Q: Which surface of the target does the binder cover?

A: The target is a DUF4351 domain-containing protein from Mycobacteriales. The modelled site spans two helical stretches, mixing charged residues with glycines, alanines and larger hydrophobic side chains. Every structure and binding outcome here is computed, and none is measured.

Q: Here is the target: MTTAERIEARGEARGEARGLATALLQVLTFKFGRPPAWVANQVRLAPAAQVVEWTTLALSSATLEDVFTEPVVEGSASG

And the starting 67-residue minibinder: SQYYRLYRNIARNLLREGESRRVTVSILRRILDLFREAARRASPGARETIRRAVRDFRAAYEEFRRQ

Taking the best design so far as the baseline, is I50V, in the binder's third helix, predicted to be an improvement?

A: The start has no reliable placement on the target, so I50 has no assignable partners. The prediction is roughly equal, and the shorter side chain leaves the placement unresolved.

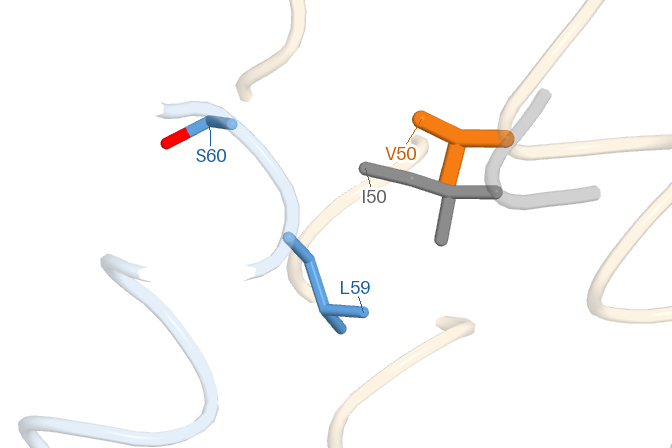
Binder I50V is shown near target L59 and S60, with the old side chain gray, the new orange and target residues blue. In every panel, a dashed line is a polar contact in that particular model; the text goes by what most predictions agree on, which may be fewer bonds.

Q: Does A38M, in the second helix, reduce predicted affinity?

A: Yes, predicted affinity decreases. Neither version docks convincingly, so contacts cannot explain why.

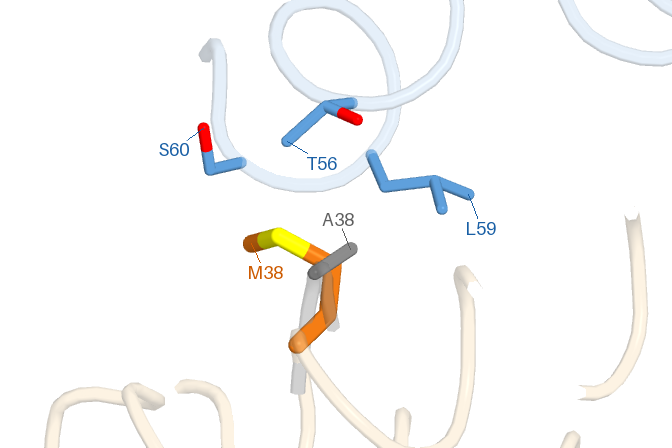
Binder A38M is shown with target T56, L59 and S60.

Q: Is L6S, in the first helix, expected to favour or disfavour binding?

A: It is predicted to disfavour it. Serine may weaken the helix or remove useful hydrophobic surface, but the interface remains undefined.

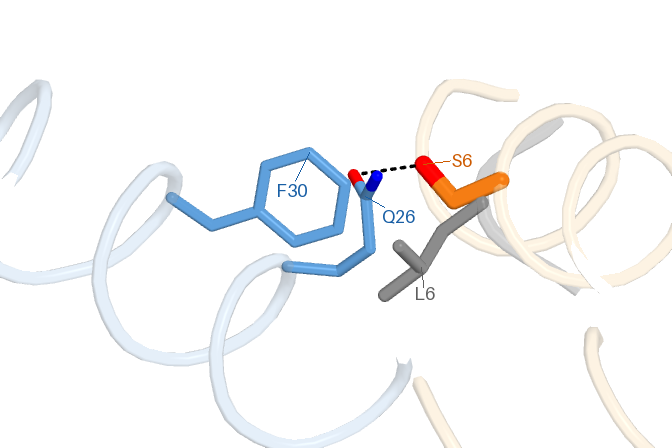
Binder L6S is shown with target Q26 and F30, the old binder laid onto the new pose.

Q: Does E17Q, removing a first-helix charge, make predicted binding tighter?

A: No, it is modelled as about equally tight, still without a settled position.

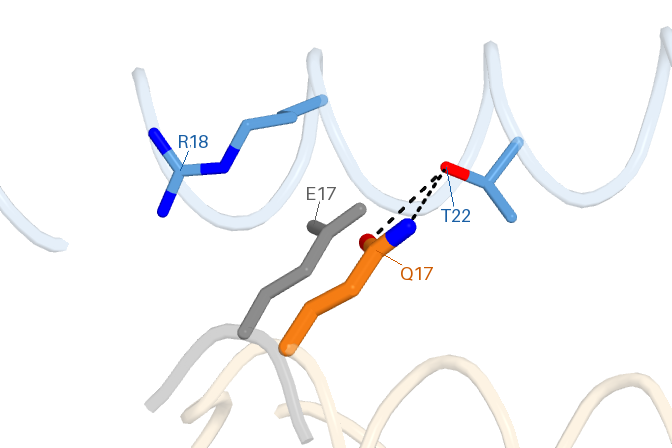
Binder E17Q is shown with target R18 and T22.

Q: Is N9R/I10V/A38V, across the first two helices, an improvement?

A: No, a predicted step backward. Docking stays uncertain, and no substitution can be singled out.

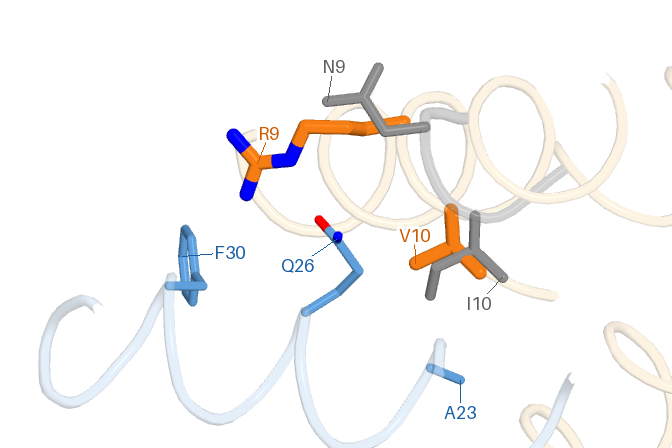
Binder I10V and N9R are shown with target A23, Q26 and F30.

Q: Does I27V, in the second helix, reduce computed affinity?

A: No, predicted affinity rises greatly, and this becomes the baseline. The binder now has a defined position, with V27 against target E16, G19 and L20. Glycine lets a neighbouring helix approach closely, and valine, one carbon smaller, probably fits where isoleucine crowds that approach.

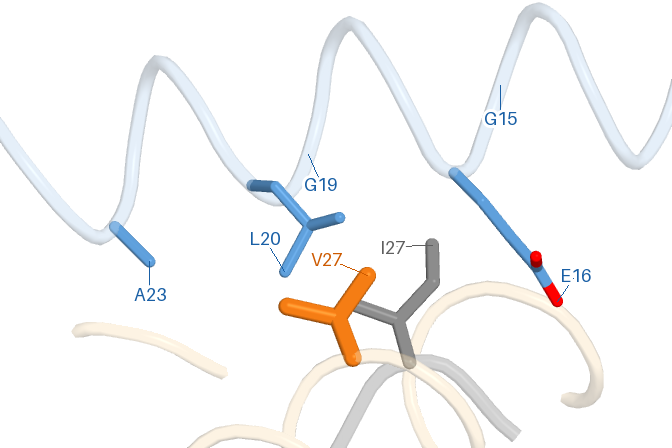
Binder I27V is shown with target G15, E16, G19, L20 and A23.

Q: How does R22M/V23L/L34M, all in the second helix, affect modelled binding?

A: In the baseline, R22 forms a salt bridge with target E12, V23 touches target E12, G15 and E16, and L34 meets target V52 and T55. The design strongly disfavours predicted binding. Binder M34 keeps the same partners, but M22 and L23 lose target E12, and binder S26 loses its hydrogen bond to target E16. Losing hold of this acidic patch may explain the decline.

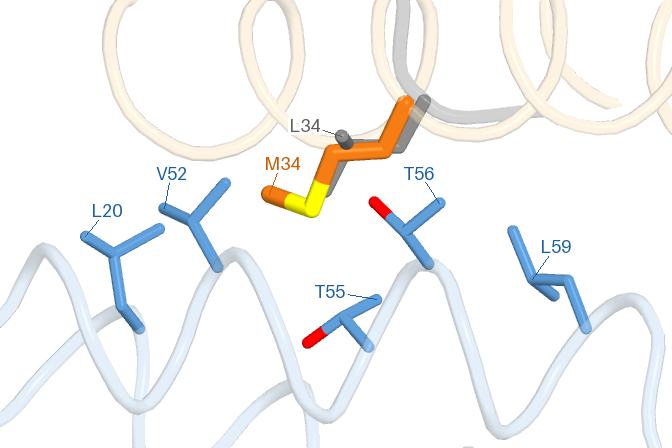
Binder L34M is shown with target L20, V52, T55, T56 and L59.

Q: Is E19D/V27I/F35Y predicted to bind more tightly than the baseline?

A: The binder's loop residue E19 touches target G15 and pairs with target R18. Its V27 sits against target E16, G19 and L20, and its F35 against target L59. Predicted binding is far weaker, and the defined placement disappears. Restoring isoleucine is a plausible cause, given the starting design, though the other substitutions may contribute.

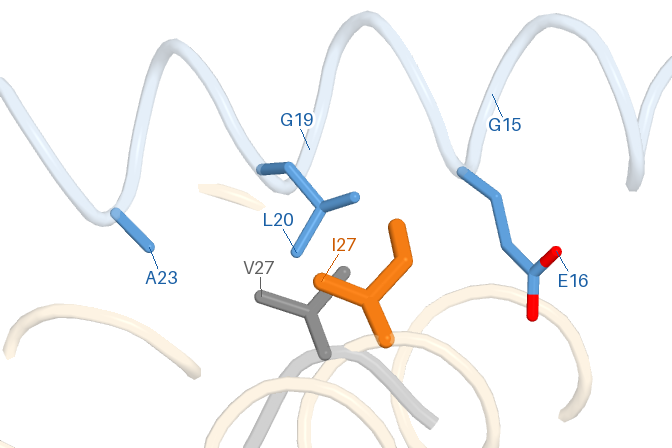
Binder V27I is shown with target G15, E16, G19, L20 and A23.

Q: Is Q2E an improvement?

A: Q2, at the start of the binder's first helix, rests against target F30. The prediction is roughly equal, so the baseline stays. Glutamate keeps the contact, suggesting that charge matters little here.

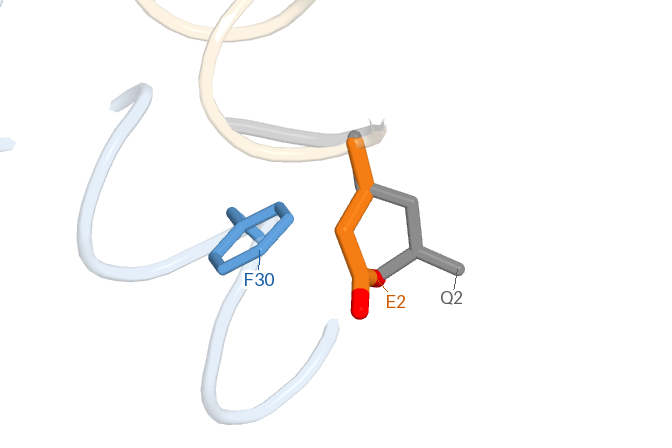
Binder Q2E is shown with target F30.

Q: Is S26R expected to reduce affinity?

A: S26, in the binder's second helix, hydrogen-bonds to target E16. Predicted affinity increases, and the substitution is kept. Arginine forms a salt bridge with target E12 while lying against E16, and binder R22 gains packing against that same E12. A long, positive side chain probably suits this acidic patch.

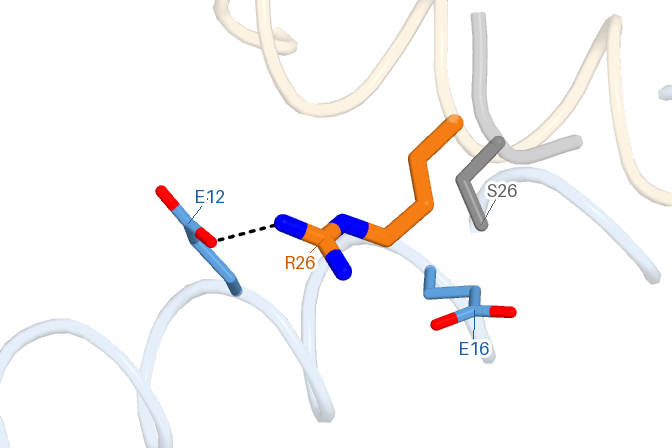
Binder S26R is shown with target E12 and E16.

Q: Does L6M/I10V/E19M favour or disfavour modelled binding?

A: Binder L6 touches target Q26 and F30, I10 meets target A23 and Q26, and E19 contacts target G15 and R18. The design is predicted to disfavour binding strongly. Binder M6 now meets target V27 and F30, V10 adds a backbone hydrogen bond to target Q26, and M19 touches target G15 and G19 without the salt bridge. Hydrogen bonds from binder N13 to target Q26 and binder E17 to target T22 vanish. These polar losses may outweigh the gains.

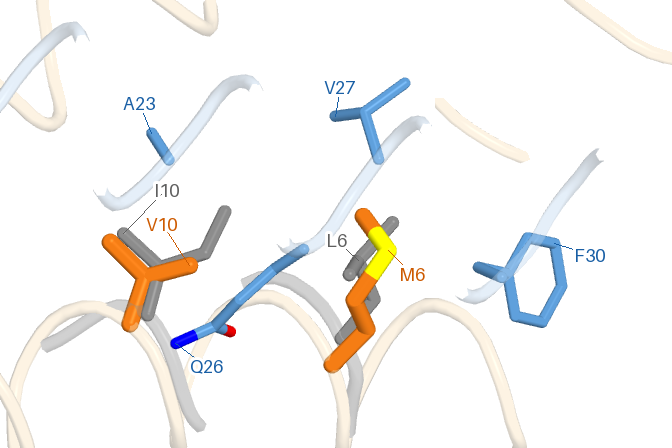
Binder L6M and I10V are shown with target A23, Q26, V27 and F30.

Q: Is the L14R design expected to bind more tightly?

A: L14, in the binder's first helix, lies against target G19 and T22. The design is modelled as binding far less tightly, and it no longer docks reliably. Arginine probably forces bulk and charge into a close-fitting spot.

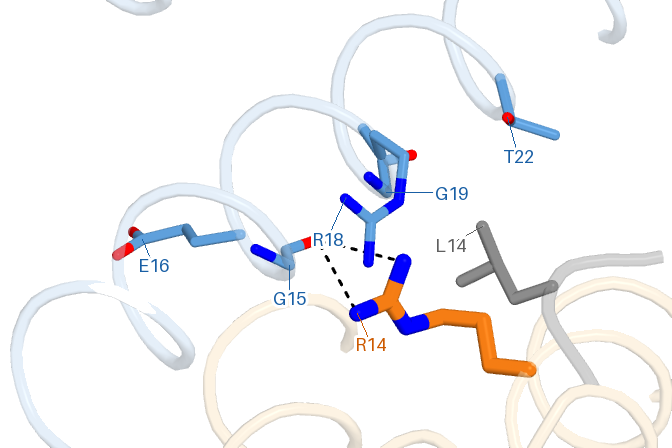
Binder L14R is shown with target G15, E16, R18, G19 and T22.

Q: Is E19Q/I31L/L34A an improvement?

A: Binder E19 contacts target G15 and R18, while in the second helix I31 touches target A23 and L34 meets target V52 and T55. This is a predicted improvement, and becomes the baseline. Binder Q19 trades the salt bridge for a hydrogen bond to the backbone of target G15, and L31 keeps target A23. Binder A34 loses target V52, keeps T55 and makes a backbone hydrogen bond to T56. Binder V23, F35 and E37 gain contacts with target E16, T55 and T56, respectively. Alanine may let the helix settle closer, but its effect is not isolated.

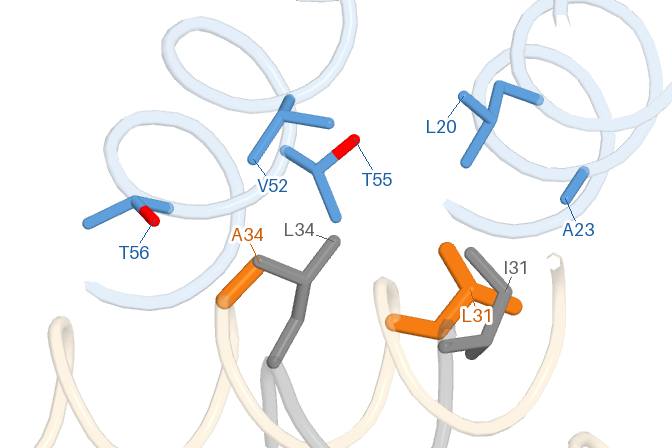
Binder L34A and I31L are shown with target L20, A23, V52, T55 and T56.

Q: Does E17D/R22L/V23Y reduce computed affinity?

A: Binder E17 only grazes target T22, R22 pairs with target E12, and V23 touches target E12, G15 and E16. Predicted affinity falls sharply. Binder D17 and L22 make no lasting contact. Binder Y23 touches target G15 and E16 and hydrogen-bonds to that glycine's backbone, while binder Q19 loses the glycine and R26 loses packing against target E16. Tyrosine may crowd its neighbours, and the lost salt bridge probably adds to the cost.

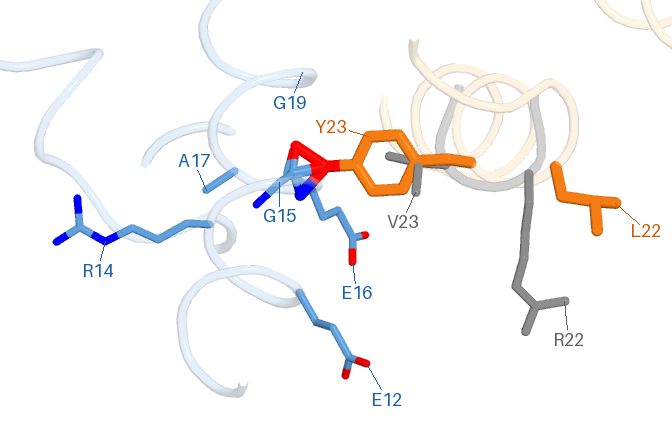
Binder V23Y and R22L are shown with target residues including E12, G15 and E16.

Q: How is Y3W/N13D/L31R expected to affect binding?

A: In the binder's first helix, Y3 touches target F30 and N13 hydrogen-bonds to target Q26, while in the second L31 meets target A23. The design strongly disfavours predicted binding, and its placement becomes uncertain. Burying arginine against alanine is a plausible cause, though the other substitutions cannot be cleared.

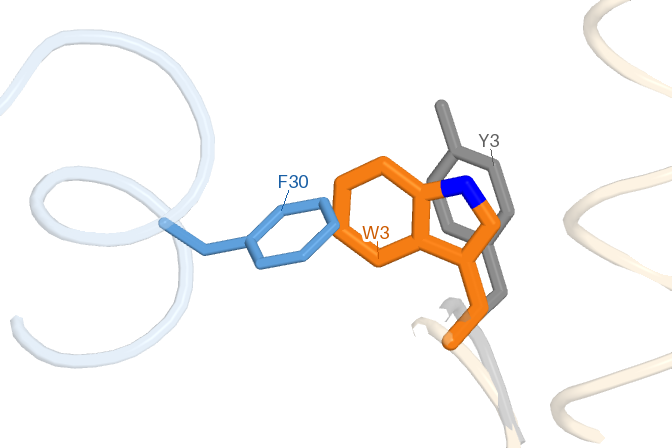
Binder Y3W is shown with target F30, the variant laid onto the earlier design's pose.

Q: Is Y7G/N13R/R66A predicted to bind more tightly?

A: Binder N13 hydrogen-bonds to target Q26, whereas Y7 in the first helix and R66 in the third have no consistent target partner. Predicted binding is tighter, and all three substitutions are kept. Binder R13 touches target Q26 without the hydrogen bond, and G7 and A66 still lack partners. Binder Y3 gains target L59, and L6 gains target V27. The first helix may shift favourably, but the contacts do not reveal which substitution is responsible.

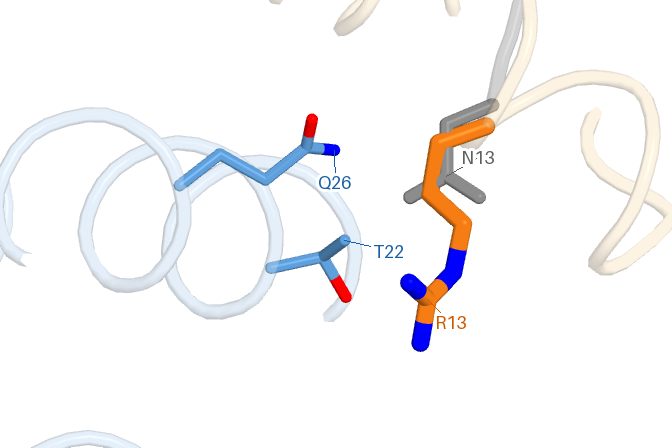
Binder N13R is shown with target T22 and Q26.

Q: Which design is best overall?

A: The one carrying Y7G/N13R/E19Q/S26R/I27V/I31L/L34A/R66A, which has a confidently modelled interface and is predicted to bind far better than the start.

Its sequence is: SQYYRLGRNIARRLLREGQSRRVTVRVLRRLLDAFREAARRASPGARETIRRAVRDFRAAYEEFRAQ

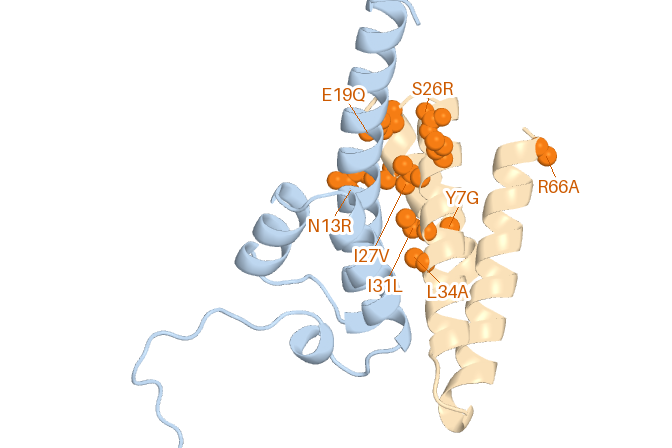
The whole final complex is shown with the target pale blue, the binder pale orange and side chains that differ from the start as orange spheres.

Q: What does this target want from a binder?

A: The predictions favour a close hydrophobic fit around target G19 and A23, supplied by binder I10, L14, L31 and, with the clearest evidence, valine at position 27. They also favour positive charge facing target E12 and E16, supplied by binder R22, R26 and R30.

In the final model, binder Y3 and L6 cover target F30, and binder F35, A38 and I50 gather around target L59. The binder's small A34 sits by target T55 and T56. Polar links join binder Q19, E17 and R41 to target G15, T22 and E53, respectively, though their individual value is not established.

The predictions argue against isoleucine at binder position 27, arginine at 14 and, in the starting design, serine at 6 or methionine at 38. Removing binder R22, enlarging V23 or putting a charge at 31 also looks unfavourable, but that evidence comes only from combined substitutions.